# A nanobody interface on the protease Prp

A methionine on a strand near the C terminus marked the site studied on Prp, a ribosomal processing cysteine protease from Erysipelotrichaceae. The binder was a nanobody. All structures and binding effects reported here were computed, and none was measured.

Target sequence: MVTVTVNTVQDEIAAVEISGHADYAEHGQDLVCAGVSSIGVGILNALEELAEGECSLQMDSGFISIHVLNRHNETAQLILKVMLIQFQTMTETYKKYIQIQQMEVAS

Starting nanobody: EVQLVESGGGLVQPGRSLTLSCAASGSTSRYYNDGWYRQAPGKQRELVAAIGNERTNYADSVKGRFTISRDNAKNSIYLQMNSLRPEDTALYYCARIVLGRELKTYWGQGTQVTVSS

A model of the two together, with the target as the first chain:
Amino acid sequence: MVTVTVNTVQDEIAAVEISGHADYAEHGQDLVCAGVSSIGVGILNALEELAEGECSLQMDSGFISIHVLNRHNETAQLILKVMLIQFQTMTETYKKYIQIQQMEVAS
Amino acid sequence: EVQLVESGGGLVQPGRSLTLSCAASGSTSRYYNDGWYRQAPGKQRELVAAIGNERTNYADSVKGRFTISRDNAKNSIYLQMNSLRPEDTALYYCARIVLGRELKTYWGQGTQVTVSS
């Protein structure tokens, strides 16, 4: 199961954590893991190129963590919203293999 | 666009149970996440329970005692609160996080839960 956890503060993305995308257990999971890995790496690169210094980024096998340092940076927010839309699109087809949890947290 | 109305709060004694309900209405993106949050006097609002498309998540302090559920046909979100403790005393809010044209959290007005002898 791929899990995408999103923390928001005052309707802005503050953190995104992605895990389980290296757990190739069955055919449907393989497709989701490959898709999530591709989206995840691509978004990390977009943040580095287009919003340099606005996020703290961490990546390991089957784990991505993004912490937004300046939540008011419009470029970083847009890039992260695009990423979430892509993952949400995957949940429509691959419900058993990917889920997204969004939570509003205190600042 | 989204309106949320909580109900079911009240004064209860420790160890008792209470069910909170949240009626959602208005237009909604196809992508949303629901949750229950609480705010005690002098404290920050905190997540109690969240429900996404399939998975639930709970604050450590309520695991095993509280259960979040959703009825999509009625567009309603529930919080079953068992084994209530005085530290559960708070104003409880239902919330829906929508990612549509904008990322937006819609909040209810809150319903008071007071756990006291």

Numbering is sequential along each chain rather than by an antibody scheme, and residues belong to the binder unless assigned to the target. Initially, L47 and A50 lay against that methionine, target M103, while N33, R55 and I97 lined the same strand. CDR1 reached target E92 on a helix, and CDR3 spanned that helix and the loop at target D11. Each design was compared with the template, the best design so far, and its substitutions were discarded unless stated otherwise.

## The loop and helix contacts

T to R at position 105 greatly reduced predicted binding. T105 had hydrogen-bonded to target D11 through both backbone and side chain, and the variant could not be placed reliably. Despite its complementary charge, arginine may have been too long there.

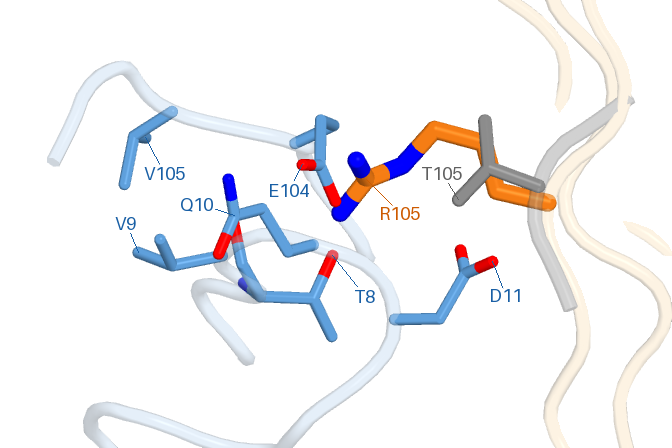
T to R at position 105, overlaid on the template pose near target D11 and E104, with the old side chain gray, the new one orange and target residues blue. These views use one predicted model apiece and draw its polar contacts as dashes; the description keeps to bonds found in a majority of the models.

N to S at position 53 with L to G at position 99 brought a large loss in modelled complex formation. N53 had only grazed the target, whereas L99 had rested on target L84, I85 and Q88. No dependable pose emerged, possibly because glycine removed that hydrophobic packing.

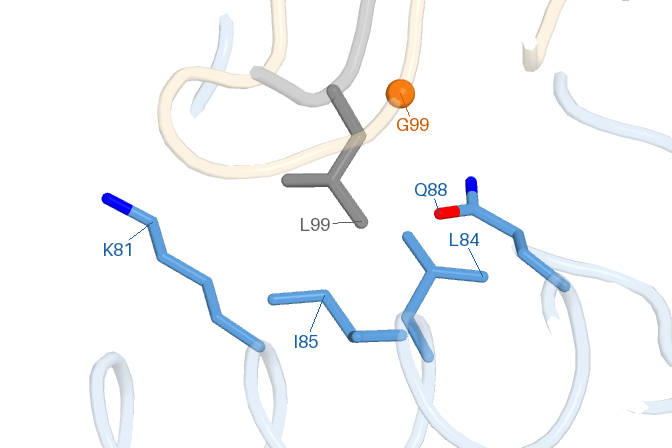
L to G at position 99, beside target L84, I85 and Q88.

N to P at position 57 with T to I at position 105 was a large loss for predicted binding. N57 had brushed target Q101 and M103, and the new contacts were unresolved. Proline restricts the backbone, and isoleucine lacks the hydroxyl that had bonded to target D11, so either could have contributed.

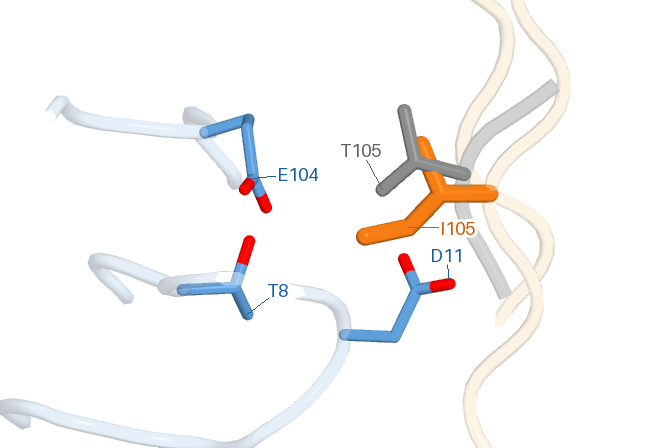
T to I at position 105, overlaid on the template pose near target T8, D11 and E104.

When R to H at position 30 and N to Y at position 33 were introduced, the computed complex was much weaker. R30 had formed a salt bridge with target E92, and N33 had hydrogen-bonded to target Q102. No convincing arrangement remained. Mostly neutral histidine probably replaced arginine poorly, and tyrosine may have crowded the strand.

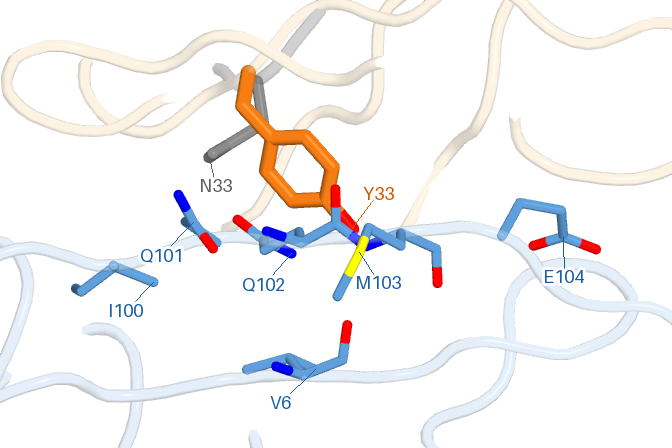
N to Y at position 33, overlaid on the template pose near target Q101 and Q102.

With Y to R at position 31 and G to V at position 52, the binder was expected to bind far less avidly. Y31 had lain against target Q88 and E92, hydrogen-bonding to the latter, and G52 had skimmed target I100. The new pose was uncertain, leaving both the lost ring and the added bulk as possible causes.

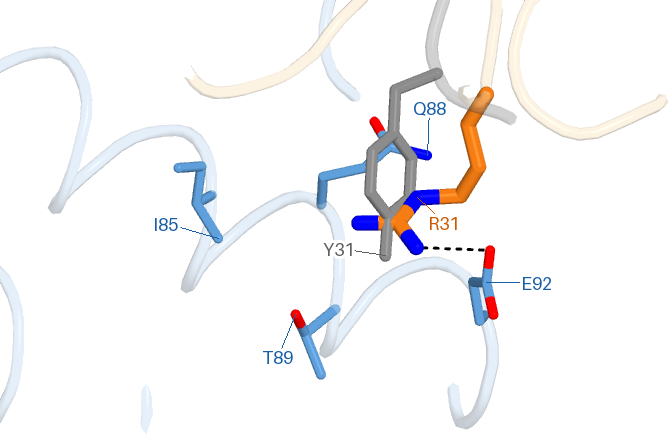
Y to R at position 31, beside target Q88 and E92.

## Along the terminal strand

As for N to S at position 53 alone, the binder was predicted to bind about as well as before. Its faint contacts narrowed to target Q99. This tolerance implicated glycine at position 99 in the earlier paired loss.

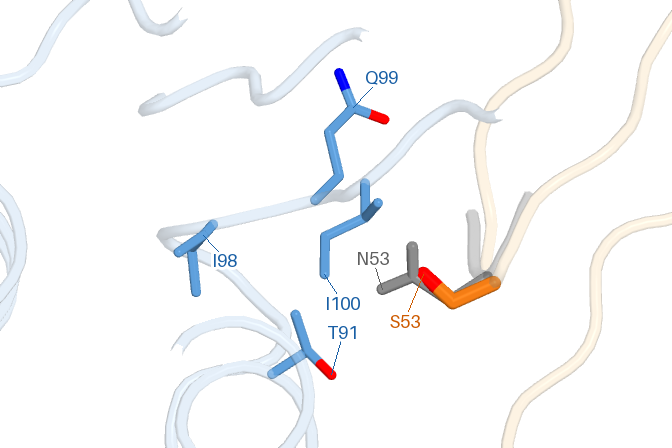
N to S at position 53, near target T91, I98, Q99 and I100.

Predicted binding after N to L at position 33 and E to Y at position 54 was sharply reduced. E54 had made no stable contact, and the variant had no reliable placement. Leucine could not reproduce the side-chain hydrogen bonding of N33 to target Q102, a plausible but unisolated cause.

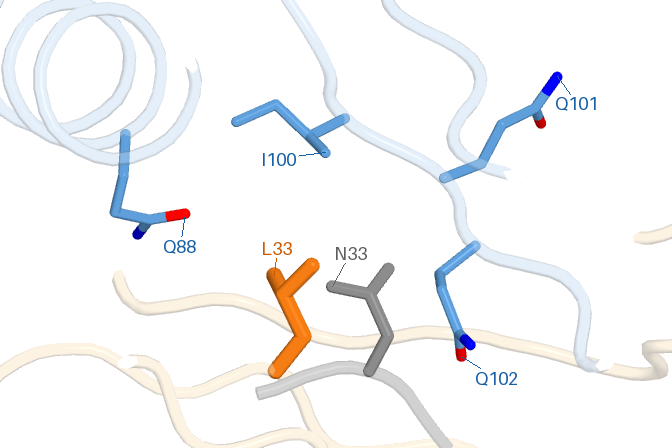
N to L at position 33, near target Q88, Q101 and Q102.

N to T at position 33 with I to A at position 97 produced a gain in modelled complex formation, and this design became the template. T33 kept the hydrogen bond to the backbone of target Q102. A97 touched only that residue, whereas I97 had also reached target M103 and E104. V98 gained a backbone hydrogen bond to target Q102, suggesting that smaller side chains let CDR3 settle against the strand. T105 replaced Y37 in packing against target E104 and lost its side-chain bond to target D11.

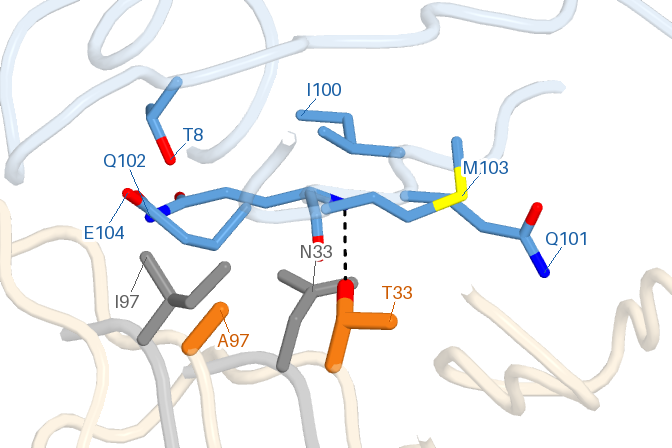
N to T at position 33 and I to A at position 97, along target I100 to E104.

T to L at position 33 with R to N at position 55 was a large loss for computed binding. T33 had bonded to the backbone of target Q102, and the backbone of R55 to target Q101. Without a trustworthy pose, the fate of these bonds was unknown.

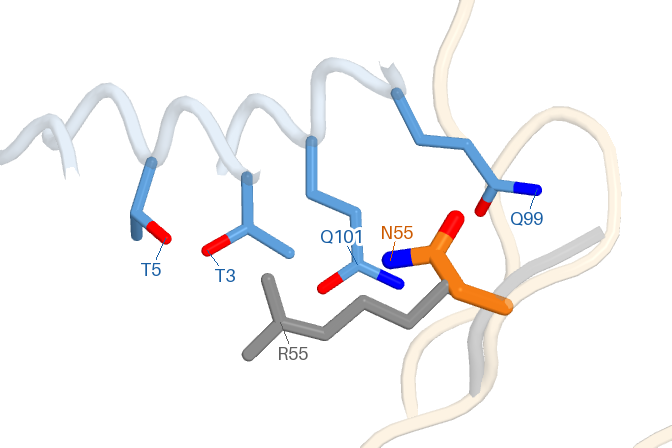
R to N at position 55, overlaid on the template pose near target Q99 and Q101.

When R to N at position 55 was introduced alone, the predicted complex was tighter, and the design became the template. N55 retained the backbone bond and packing with target Q101, adding packing and a hydrogen bond with target Q99. L103 also reached target K81. A short amide apparently suited these glutamines, which pointed to leucine at position 33 as the cause of the preceding loss.

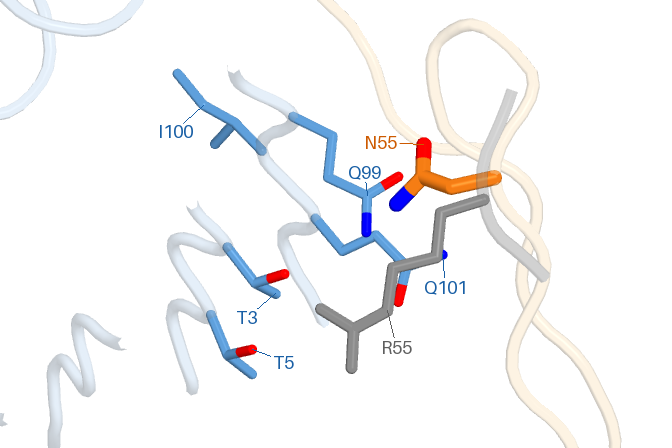
R to N at position 55, beside target Q99 and Q101.

## CDR3 packing and the middle of the strand

With L to A at position 99 and L to R at position 103, the binder was expected to bind far less avidly. L99 had covered target L84 and Q88, while L103 had nestled among target T8, D11, E12, I13 and K81. No credible pose remained, perhaps because shortening one leucine and charging the other disrupted nonpolar packing.

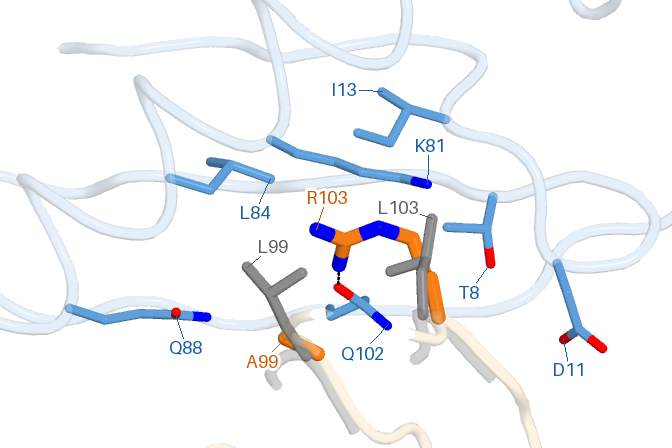
L to A at position 99 and L to R at position 103, near target I13, K81 and L84.

After G to D at position 52, the binder ended up with worse predicted binding. Glycine had lightly touched target I100 and Q101, and aspartate added only a marginal contact with target Q99. These contacts did not explain the decline.

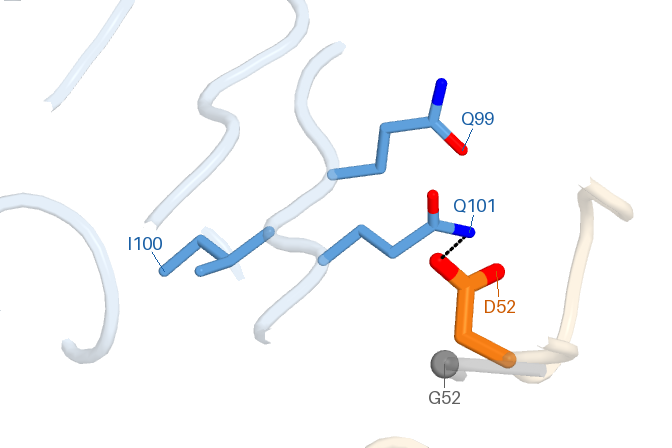
G to D at position 52, near target Q99, I100 and Q101.

Computed binding after A to N at position 50 and T to Y at position 105 was greatly reduced. A50 had sat against target M103, and T105 had contacted target D11 and E104. The variant could not be positioned with confidence, and either larger side chain may have caused crowding.

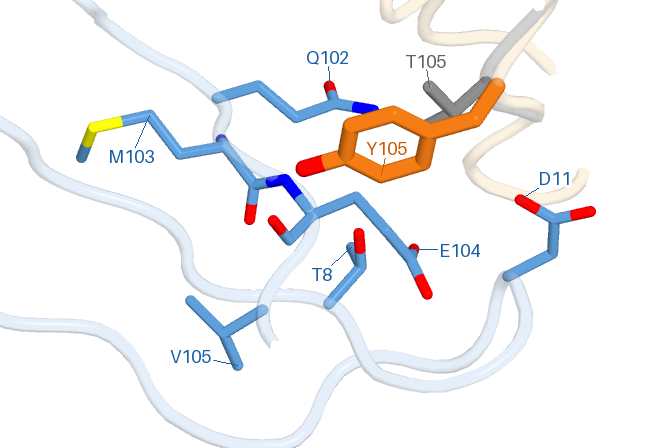
T to Y at position 105, overlaid on the template pose near target D11 and E104.

The reversion of T to N at position 33 brought a loss in modelled complex formation. Asparagine only grazed target Q88, I100 and Q102, without threonine's bond to the strand backbone. Y31 also lost target E92, and A50 lost target M103. Threonine therefore mattered in this template, probably through its compact shape and hydroxyl.

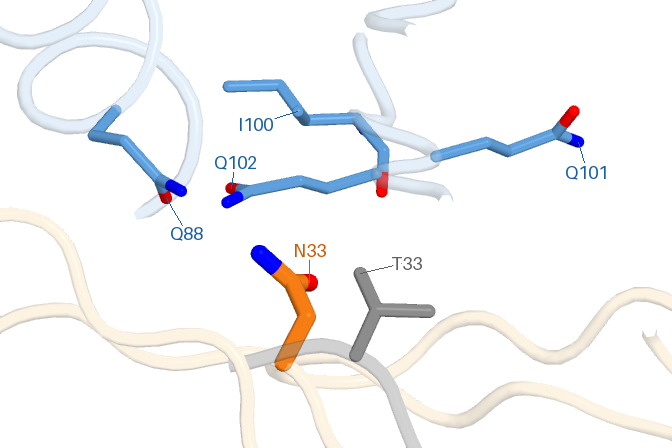
T to N at position 33, near target Q88, I100 and Q102.

A to S at position 50 with V to L at position 98 was a large loss for predicted binding. The more polar S50 no longer held target M103, L98 lost the backbone bond to target Q102, and T33 lost its strand contacts. The middle of the interface seemed to have loosened, though neither substitution was tested alone.

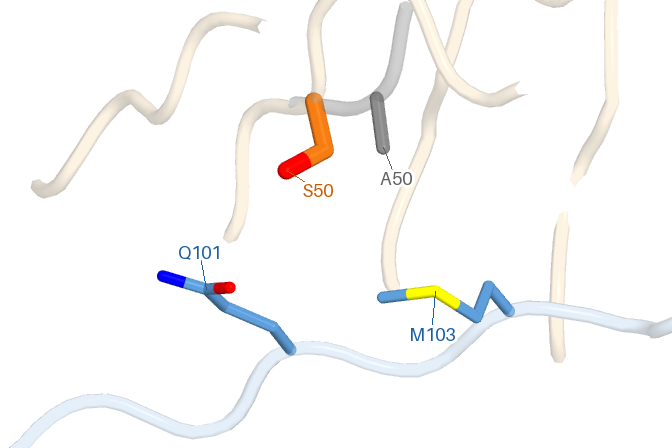
A to S at position 50, near target Q101 and M103.

When T to L at position 33 and L to W at position 103 were introduced, the computed complex was much weaker. L33 touched target Q102 without hydrogen-bonding. W103 kept target T8 and I13 but shifted toward target V6, L84 and Q102. New contacts from N53 to target T91 and from E54 to target K95 apparently did not compensate as A50 left target M103 and N55 lost its hydrogen bonds.

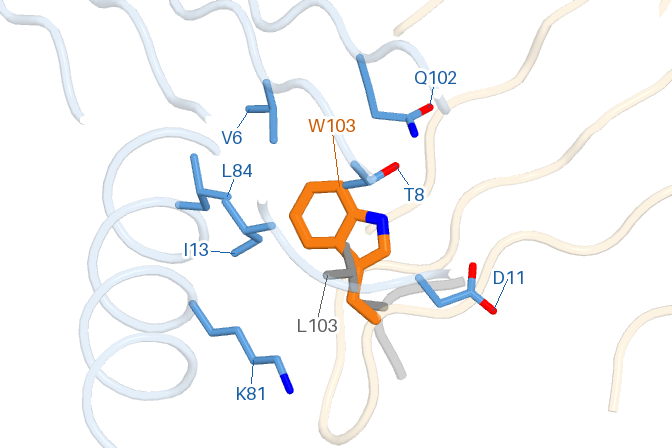
L to W at position 103, among target V6, T8, I13 and L84.

## The CDR2 edge

With T to N at position 56, the binder was expected to bind less avidly. Both residues scarcely touched target Q101, so the effect seemed indirect. N55 lost target Q99 and T33 lost target Q101, although N53 gained packing with target Q99 and E54 with target M1.

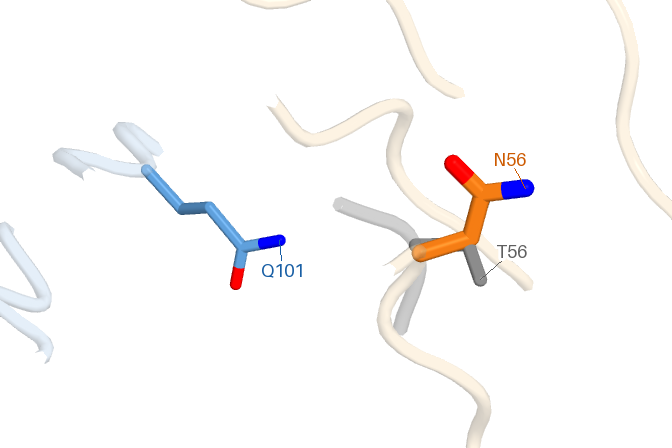
T to N at position 56, near target Q101.

As for N to M at position 55 with N to L at position 57, the binder ended up with worse predicted binding. M55 kept the backbone bond to target Q101 and reached target T3, but lost the hydrogen bond to target Q99, to which the E54 backbone now bonded. L57 met target M103 as A50 left it, and L103 lost target D11. The added hydrophobic contact seemingly did not repay these losses.

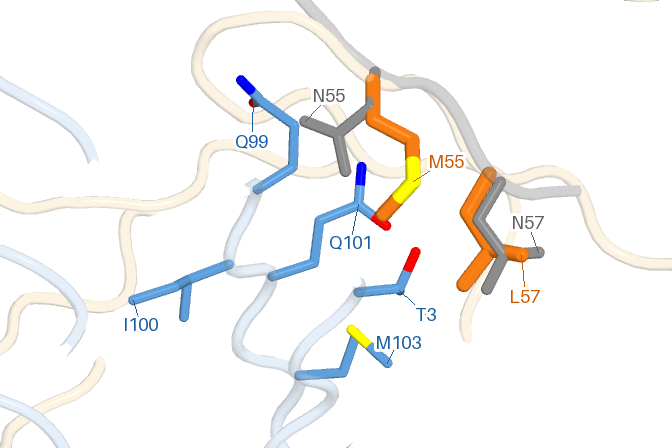
N to M at position 55 and N to L at position 57, near target Q99, Q101 and M103.

## The whole interface

The best design carried N to T at position 33, R to N at position 55 and I to A at position 97. It was predicted to bind far better than the starting nanobody, with moderate confidence in its modelled interface.

Final nanobody: EVQLVESGGGLVQPGRSLTLSCAASGSTSRYYTDGWYRQAPGKQRELVAAIGNENTNYADSVKGRFTISRDNAKNSIYLQMNSLRPEDTALYYCARAVLGRELKTYWGQGTQVTVSS

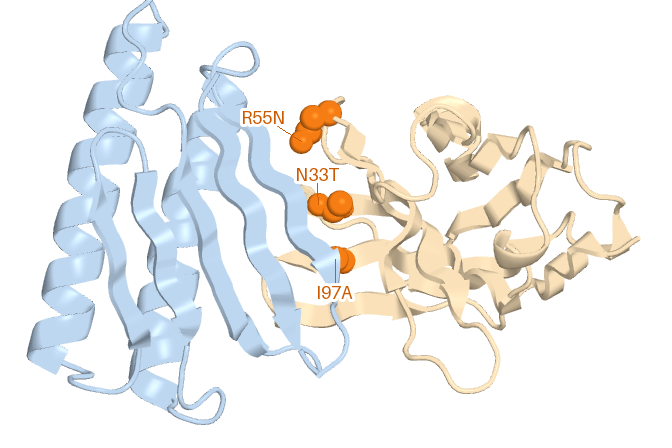
The final complex, with the target pale blue, the binder pale orange and side chains that differ from the start as orange spheres.

The predictions favored a close, hydrogen-bonded fit along target Q99 to E104. This meant threonine at position 33, a short amide at 55, backbone bonds from 55 and 98, and a small nonpolar residue at 50 against target M103. Alanine at 97 belonged to this arrangement but was never tested alone. Around the strand, the favored design retained R30 and Y31 at target E92, leucines at 99 and 103 near target L84 and I13, and K104 and T105 at target D11, although much of that evidence came from paired substitutions and K104 was never varied.

The predictions disfavored leucine or a return to asparagine at position 33, aspartate at 52, asparagine at 56 and arginine at 105, as well as designs that shortened L99 or traded strand hydrogen bonds for hydrophobic bulk.